# Designing an antibody Fv against a DUF1330 protein

The target is a DUF1330 domain-containing protein from Pseudomonadota: MHLIEILLPLRDADGEAFPAEYYDDLAQHLTDKFGGVTSFLRAPAEGRWHGGGATQREDIAVMEVMARSFDREWWAALKNELTAKFRQEELIVRCQMVELL

The starting antibody Fv is: VH: EVQLVESGGGLVQPGKSLKLSCEASGFKFRYFEMHWVRQAPGRGLESVAYILYSGSSAKYADAVKGRFTVSRDNAKNLLFLQMNILKSEDTAMYYCARLDPDSAYWGQGTMVTVSS VL: DIQMTQSPSSLPASLGDRVTINCQASQDVGEDLNWYQQKPGKAPKLLIYYADELADGVPSRFSGSGSGRDSSFTISSLESEDIGSYYCQQTLRTPWTFGPGTKLEIK

The two are predicted to dock like this:
């Protein structure tokens, strides 16, 4: 099994919340594709990225998918779509292998 | 209910072109990869083309690379197959399909006959 | 493209028989393998996915097994409605290629 995590900002550069339908549409897409998604809405998680990380603490949303296979091209396309939608330089999408007991 | 309806098939001469369409309904078309699969009369199933949900990438069977182009219009729920430089061996029923790892949905097919 | 083969190409069998169809891939596909049934004049129907999982609404007399390069599909007790062609399909790498098919006929 692959565990895939998507780290999403809750607010734009001006401090304004993104529309709720951004998260709802993504959750629906992942549910339709993979049969389920788990969302984590966490403070005090802090986002920091390559090449221009903010030092200020930010709340983030984490969406988590379990999948039997990992299609790199598919996830790259989704990452690019979300990067544009959330007006980010680069979103974090990460994958690890896990065992289900 | 998931529905896929192909159109644009017909009789065409070798070397000519034909464009197939598939209209999707009953699901969020823009969320799903789509496939074209063909079946020559009396023969087996053969994958032709695959396109990502976004339309940003496509893959083709070796037999059709360089001649066929798959595309999609997510706003209109349409999938297309542009077939150029048609050969007699391209004669087949062409199916529009949503092939998920754990489920599959097929159209009725549209017949393409390539003959002099 | 990953090449798929099947054996036998044609399988005459009697009602109640246990029948087995084999599938080989040109490379290791793990458990990324499906089985389809196609009845004459109809679109294909998914029976087995991920090598051994039964698709929704499919009778329990159908089963699949195997991993890597070798897989098999079994009907435990053949019924008259099982006439048709059977195809394996690898789902590891697009395009998802099909085997050449096995035509199952009732004697």
């Amino acid at each position: 099994m692959h565990l895939i995590e998507i780290l999403l900002p809750l607010r734009d550069a001006d401090g304004e919340a993104f529309p709720a339908e951004y998260y709802d549409d993504l959750a629906q897409h992942l549910t339709d594709k993979f049969g389920g998604v788990t969302s984590f809405l966490r403070a005090p998680a802090e986002g920091r990225w390559h090449g221009g990380g903010a030092t200020q603490r930010e709340d983030i949303a984490v969406m988590e998918v379990m999948a039997r296979s990992f299609d790199r091209e598919w996830w790259a396309a989704l990452k690019n779509e979300l990067t544009a939608k959330f007006r980010q330089e680069e979103l974090i999408v990460r994958c690890q292998m896990v065992e289900l007991l | 209910e998931v529905q896929l309806v192909e159109s644009g098939g017909g009789l065409v001469q070798p070397g000519k072109s034909l464009k197939l369409s598939c209209e999707a309904s009953g699901f969020k078309f823009r969320y799903f990869e789509m496939h074209w699969v063909r079946q020559a009369p009396g023969r087996g199933l053969e994958s032709v083309a695959y396109i990502l949900y976004s339309g940003s990438s496509a893959k083709y069977a070796d037999a059709v690379k360089g001649r066929f182009t798959v595309s999609r219009d997510n706003a209109k729920n349409l999938l297309f197959l542009q077939m150029n430089i048609l050969k007699s061996e391209d004669t087949a029923m062409y199916y529009c399909a949503r092939l998920d790892p754990d489920s599959a949905y097929w159209g009725q097919g549209t017949m393409v006959t390539v003959s002099s | 493209d990953i090449q798929m083969t099947q054996s036998p190409s044609s399988l005459p069998a009697s009602l109640g028989d246990r029948v087995t169809i084999n599938c080989q891939a040109s490379q290791d596909v793990g458990e990324d393998l499906n089985w389809y049934q196609q009845k004459p004049g109809k679109a294909p129907k998914l029976l087995i996915y991920y090598a051994d999982e039964l698709a929704d609404g499919v009778p329990s007399r159908f089963s699949g097994s195997g991993s890597g390069r070798d897989s098999s599909f079994t009907i435990s007790s053949l019924e008259s409605e099982d006439i048709g062609s059977y195809y394996c399909q690898q789902t590891l790498r697009t395009p998802w290629t099909f085997g050449p098919g096995t035509k199952l006929e009732i004697k």

The site is mostly helical. Heavy-chain loops meet target Asp25, Gln28, His29, Asp32 and Lys33 on one stretch, and Glu73, Trp74, Leu78 and Glu81 on another, while the light chain reaches target Arg68 in a loop. Antibody residues are labelled heavy or light and numbered sequentially along each chain; all others belong to the target.

Every structure and every shift in binding here comes from computation, with nothing measured. Each step is compared with the reference, the best design so far.

1. Heavy K28V, Y31H and E33P come together. Heavy Lys28 grazes target Asp32, heavy Tyr31 lies against Gln28, His29 and Asp32, and heavy Glu33 pairs with Lys33 and hydrogen-bonds to Trp74. Think of the trio as a large downgrade to predicted binding. No reliable pose emerges. Losing a salt bridge or constraining the backbone with proline could matter, but no single replacement can be blamed.

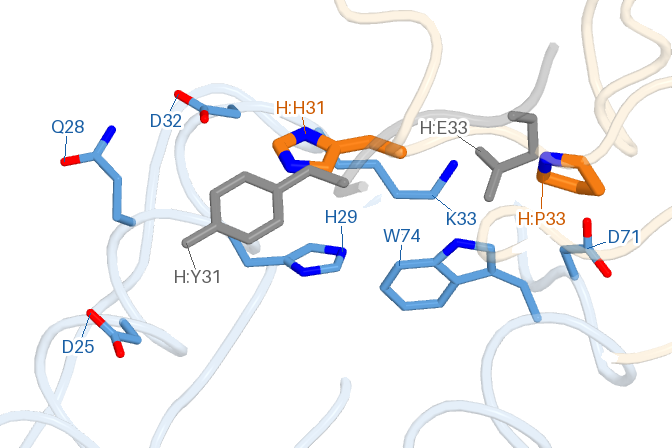
Heavy Y31H and E33P are shown with old side chains gray, new ones orange, and target residues including His29, Lys33 and Trp74 blue. Throughout, dashed lines are the polar contacts of just the one model drawn; the description keeps to bonds found in a majority of the models.

2. Heavy F32H replaces a ring resting on target Asp32. This binder is a comparable hit to the reference in the prediction, and is not kept. Histidine retains the packing and adds a hydrogen bond to Asp32, while contacts with Asp71 and Trp74 appear elsewhere. The new bond may only repay the cost of shedding water.

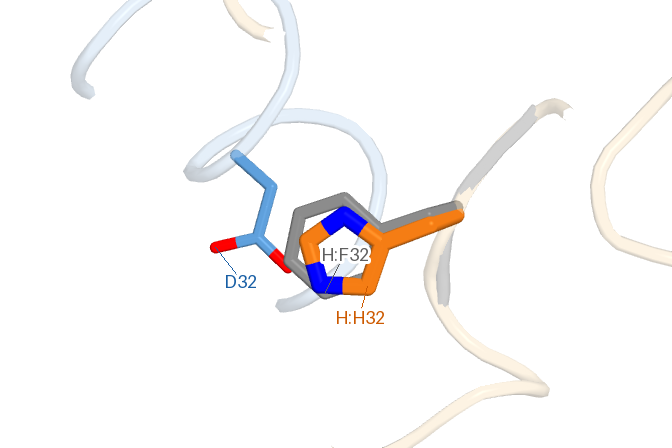
Heavy F32H is shown beside target Asp32, with the old binder laid onto the new pose.

3. Heavy Y31R replaces the tyrosine that spans target Gln28, His29 and Asp32 and hydrogen-bonds to the Asp25 backbone. Introducing it is expected to leave binding intact, and the reference stays. Arginine forms a salt bridge with Asp25 but packs only against Gln28, and some contacts elsewhere lapse. Charge pairing plausibly offsets the lost packing.

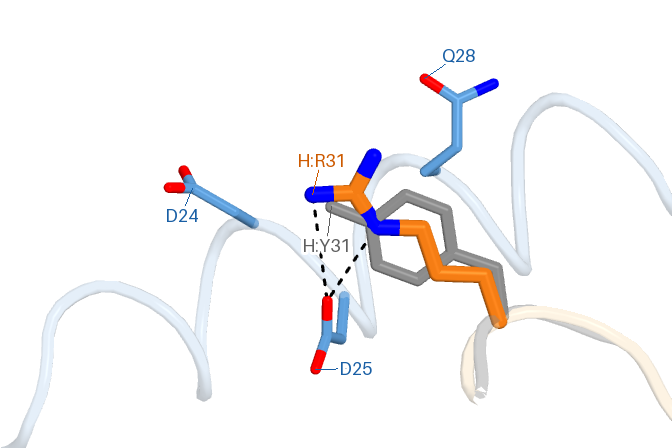
Heavy Y31R is shown near target Asp24, Asp25 and Gln28, with the old binder laid onto the new pose.

4. Light Y50H changes a ring lying against target Arg68. Think of it as a neutral edit for modelled binding; it is not carried forward. Histidine keeps that packing and hydrogen-bonds to Arg68, but light Glu53 loses its salt bridge to the same arginine, suggesting an even trade.

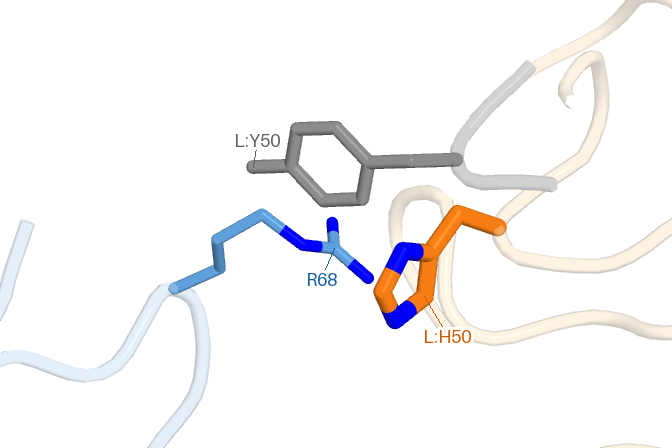
Light Y50H is shown beside target Arg68.

5. Heavy Y53F alters a tyrosine in the second heavy loop that nestles against target His29, Trp74 and Leu78 and hydrogen-bonds to Glu81 and the Leu78 backbone. This binder is a stronger predicted hit and becomes the reference. Phenylalanine gives up those bonds, keeps the packing and also reaches Ala77, while heavy Tyr31 gains a hydrogen bond to Asp25. This largely nonpolar patch appears not to need the hydroxyl.

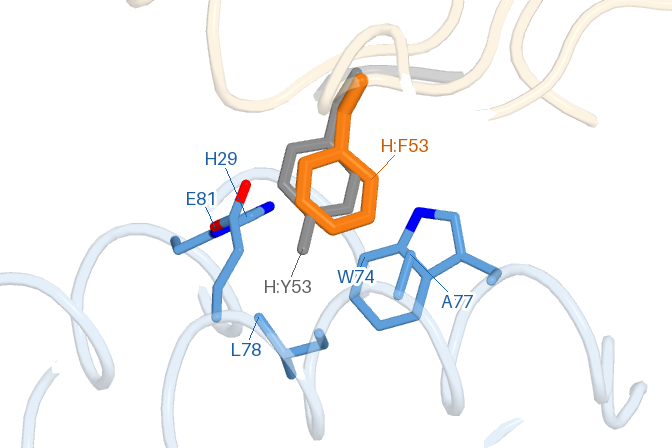
Heavy Y53F is shown among target His29, Trp74, Ala77, Leu78 and Glu81.

6. Heavy F53W enlarges the ring touching target His29, Trp74, Ala77 and Leu78. Introducing it is predicted to lower binding, so phenylalanine stays. Tryptophan trades Trp74 and Ala77 for Asp25 and Leu26, the antibody shifts, and heavy Tyr31 loses its packing against His29 and Asp32. The double ring is probably too bulky for the original seat.

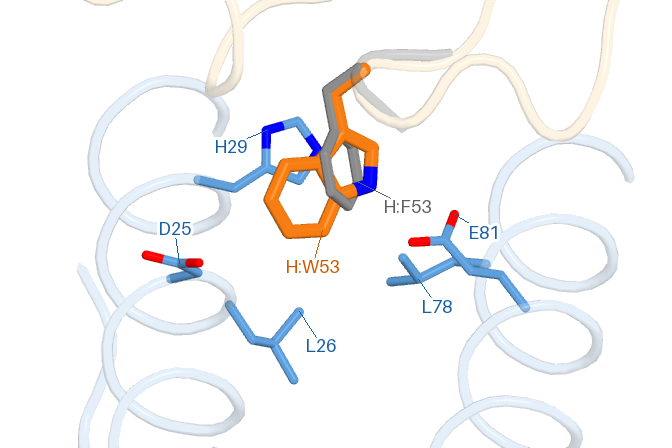
Heavy F53W is shown near target Asp25, Leu26, His29 and Leu78, with the old binder laid onto the new pose.

7. Heavy D100E lengthens an aspartate in the third heavy loop that has no lasting contact with the target. Think of it as an upgrade to computed binding, and it joins the reference. Glutamate lies against target Lys33 and forms a salt bridge with it. One extra methylene likely brings the same charge within reach.

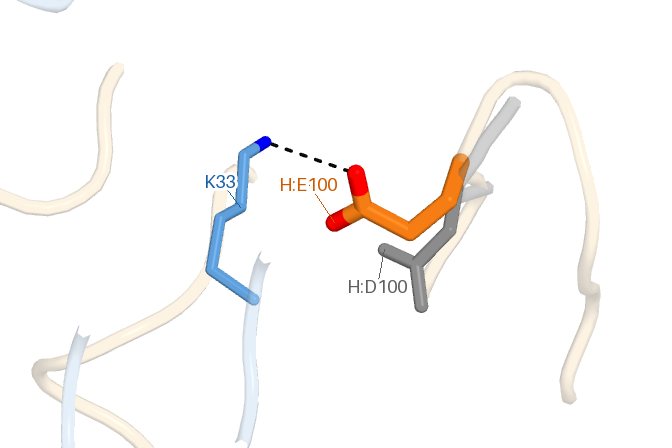
Heavy D100E is shown beside target Lys33.

8. Heavy Y31Q and E33W accompany light E31Q. Heavy Tyr31 covers the target helix from Asp25 to Asp32, heavy Glu33 engages Lys33 and Trp74, and light Glu31 pairs with Arg68. This binder is a far weaker predicted hit and is dropped. It finds no convincing placement. Removing an aromatic face and acidic partners while adding bulk could explain this, though the effects cannot be separated.

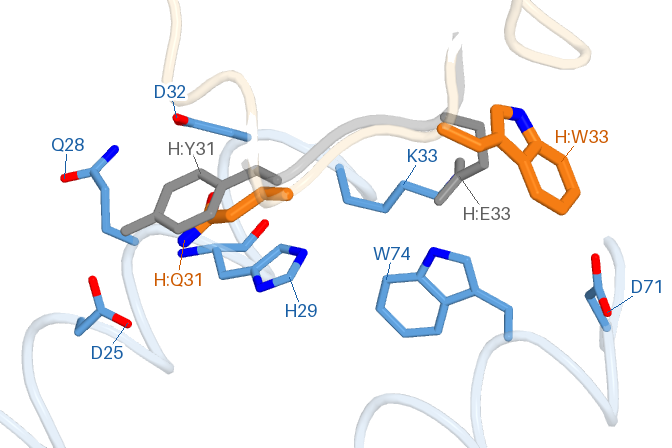
Heavy Y31Q and E33W are laid onto the earlier design's pose near target Asp25, His29, Lys33 and Trp74.

9. Heavy S54N and S57L accompany light E53D. Heavy Ser54 only brushes target Ala77 and Glu81, heavy Ser57 hydrogen-bonds to Glu73, and light Glu53 pairs with Arg68. Introducing the set is predicted to raise binding, and all three enter the reference. Heavy Asn54 hydrogen-bonds to Glu81, heavy Leu57 leans on Glu73, and light Asp53 keeps the salt bridge. Light Tyr50 gains a bond to Ser69, while some packing against Ala77 and Lys33 disappears. The longer heavy side chains may fill gaps, but the credit belongs to the set.

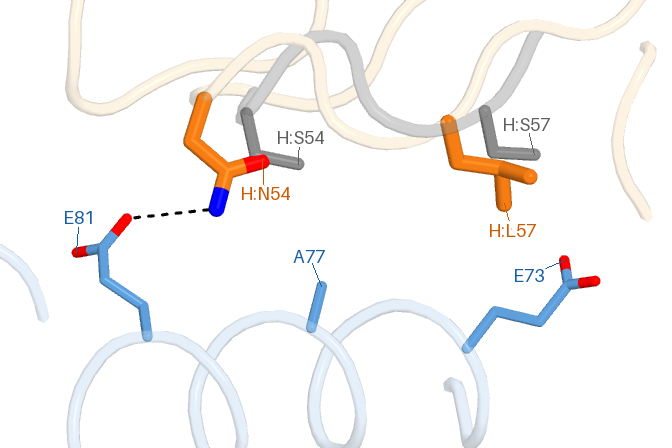
Heavy S54N and S57L are shown near target Glu73, Ala77 and Glu81.

10. Heavy F53L puts a branched side chain where the ring meets target His29, Trp74 and Leu78. Think of it as a large downgrade to predicted binding; the reference stands. No dependable pose results. Leucine is also hydrophobic, so the patch probably needs the breadth and flatness of a ring.

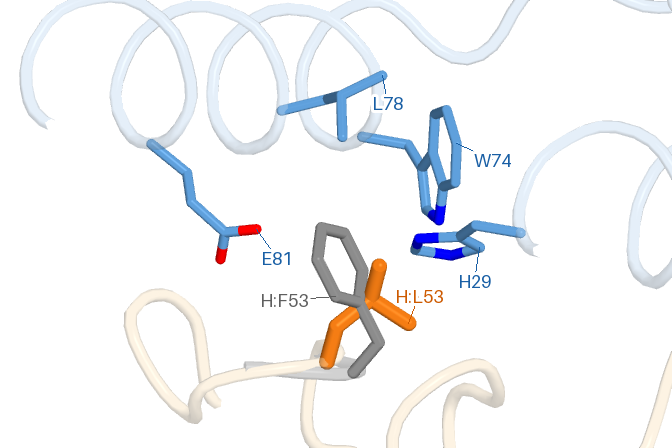
Heavy F53L is laid onto the earlier design's pose near target His29, Trp74 and Leu78.

11. Heavy F53Y restores the hydroxyl to the ring against target His29, Trp74 and Leu78. This binder is modelled as a comparable hit, and phenylalanine stays. Tyrosine touches His29, Trp74 and Glu81 and hydrogen-bonds to Glu81, but leaves Leu78. Phenylalanine's advantage in step 5 may therefore depend on its surroundings, which have since changed.

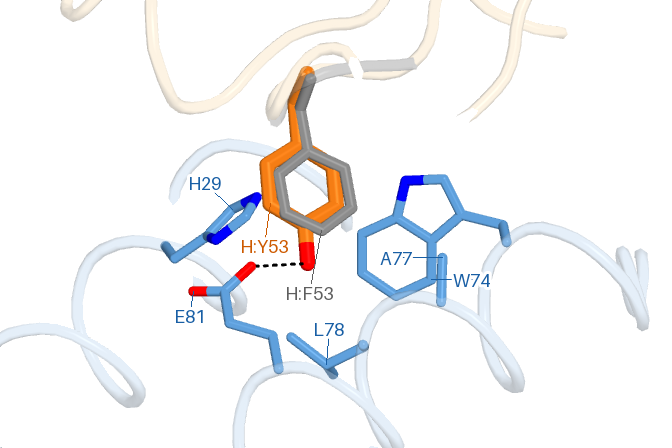
Heavy F53Y is shown among target His29, Trp74, Leu78 and Glu81.

12. Heavy F32Y, L52D and L57V come together. Heavy Phe32 rests on target Asp32 and Lys33, heavy Leu52 on Trp74, and heavy Leu57 on Glu73. Introducing them is expected to lower binding sharply, and none is kept. In a shifted pose, heavy Tyr32 hydrogen-bonds to Asp32, heavy Asp52 moves to Ala77, and heavy Val57 loses steady contact. Bonds to Asp25 break, and heavy Glu33 approaches the like-charged Asp71. Swapping a nonpolar partner of Trp74 for a charge is one possible cause, untested alone.

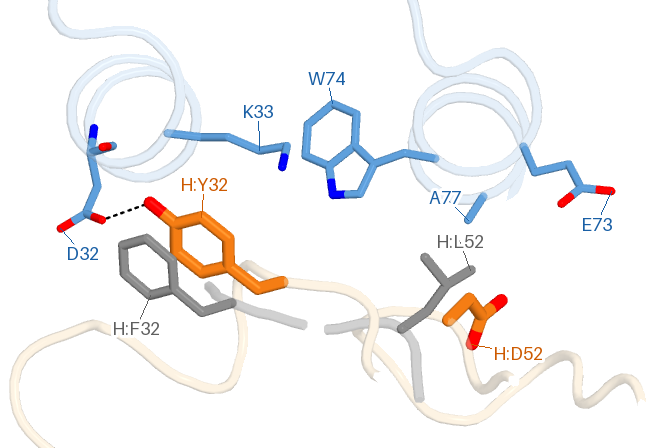
Heavy F32Y and L52D are shown near target Asp32, Lys33, Trp74 and Ala77.

13. Heavy L57I accompanies light D32H and Y50F. Heavy Leu57 touches target Glu73, light Asp32 skims Ser69, and light Tyr50 lies against Arg68 and Ser69, hydrogen-bonding to the latter. Think of the set as neutral for predicted binding; the reference is unchanged. Heavy Ile57 and light Phe50 preserve the packing, and light His32 settles against Ser69, perhaps compensating for the lost hydrogen bond.

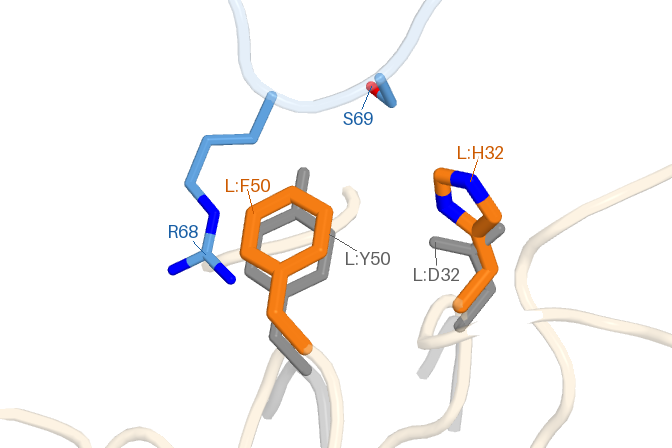
Light Y50F and D32H are shown beside target Arg68 and Ser69.

14. Heavy L52I moves the branch point of a side chain resting on target Trp74. This binder is a comparable computed hit, and leucine stays. Isoleucine also contacts Trp74, suggesting that either nonpolar shape serves.

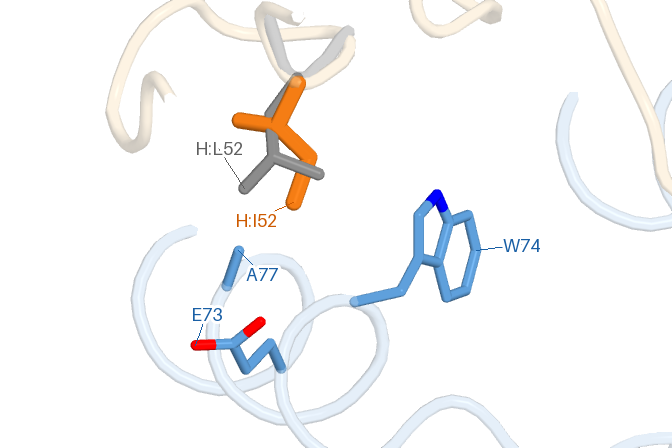
Heavy L52I is shown near target Glu73, Trp74 and Ala77.

15. Heavy F53T puts a small polar residue where the ring contacts target His29, Trp74 and Leu78. Introducing it is predicted to lower binding greatly, and it is dropped. The complex has no trustworthy pose. Like leucine, threonine probably cannot supply the flat surface that spans these residues.

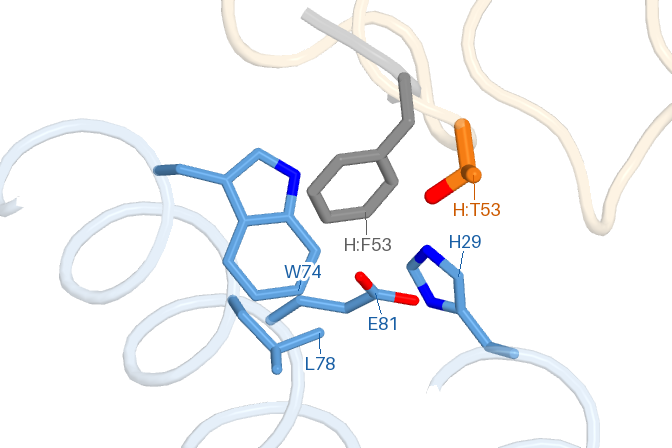
Heavy F53T is laid onto the earlier design's pose near target His29, Trp74 and Leu78.

The best design carries heavy Y53F, S54N, S57L and D100E with light E53D. Its interface is confidently modelled, and it is predicted to bind far better than the start: VH: EVQLVESGGGLVQPGKSLKLSCEASGFKFRYFEMHWVRQAPGRGLESVAYILFNGSLAKYADAVKGRFTVSRDNAKNLLFLQMNILKSEDTAMYYCARLEPDSAYWGQGTMVTVSS VL: DIQMTQSPSSLPASLGDRVTINCQASQDVGEDLNWYQQKPGKAPKLLIYYADDLADGVPSRFSGSGSGRDSSFTISSLESEDIGSYYCQQTLRTPWTFGPGTKLEIK

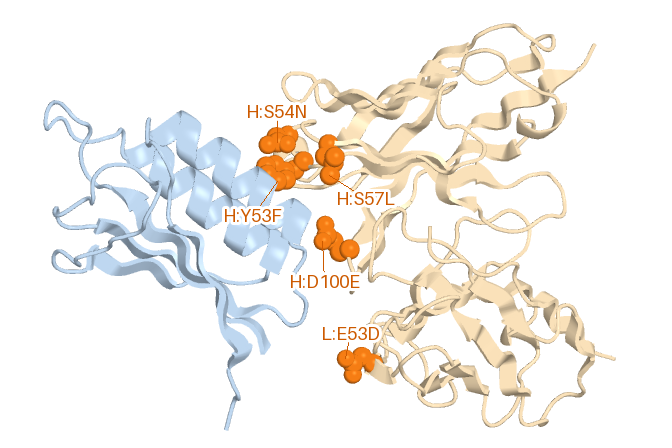
The final complex shows the target in pale blue and the antibody in pale orange, with side chains that differ from the start as orange spheres.

The predictions favor a six-membered aromatic ring at heavy 53 against target His29, Trp74 and Leu78: phenylalanine, or equally tyrosine in the final setting. Beside it, they accept leucine or isoleucine at heavy 52 for Trp74. Heavy Tyr31 and Phe32 cover the helix from Asp25 to Lys33, although arginine and histidine, respectively, are tolerated in the starting design.

Around this core, the favored design matches charges. Heavy Glu33 and Glu100 meet target Lys33, with glutamate's length preferred at heavy 100. Light Glu31 and Asp53 meet Arg68, heavy Arg30 meets Asp25, and heavy Lys59 meets Glu73. Heavy Asn54, heavy Leu57 and light Asp53 are favored as a group.

The predictions argue against leucine, threonine or tryptophan at heavy 53. On the evidence of combined replacements only, they also discourage replacing heavy Tyr31 and Glu33 together or putting an acid at heavy 52.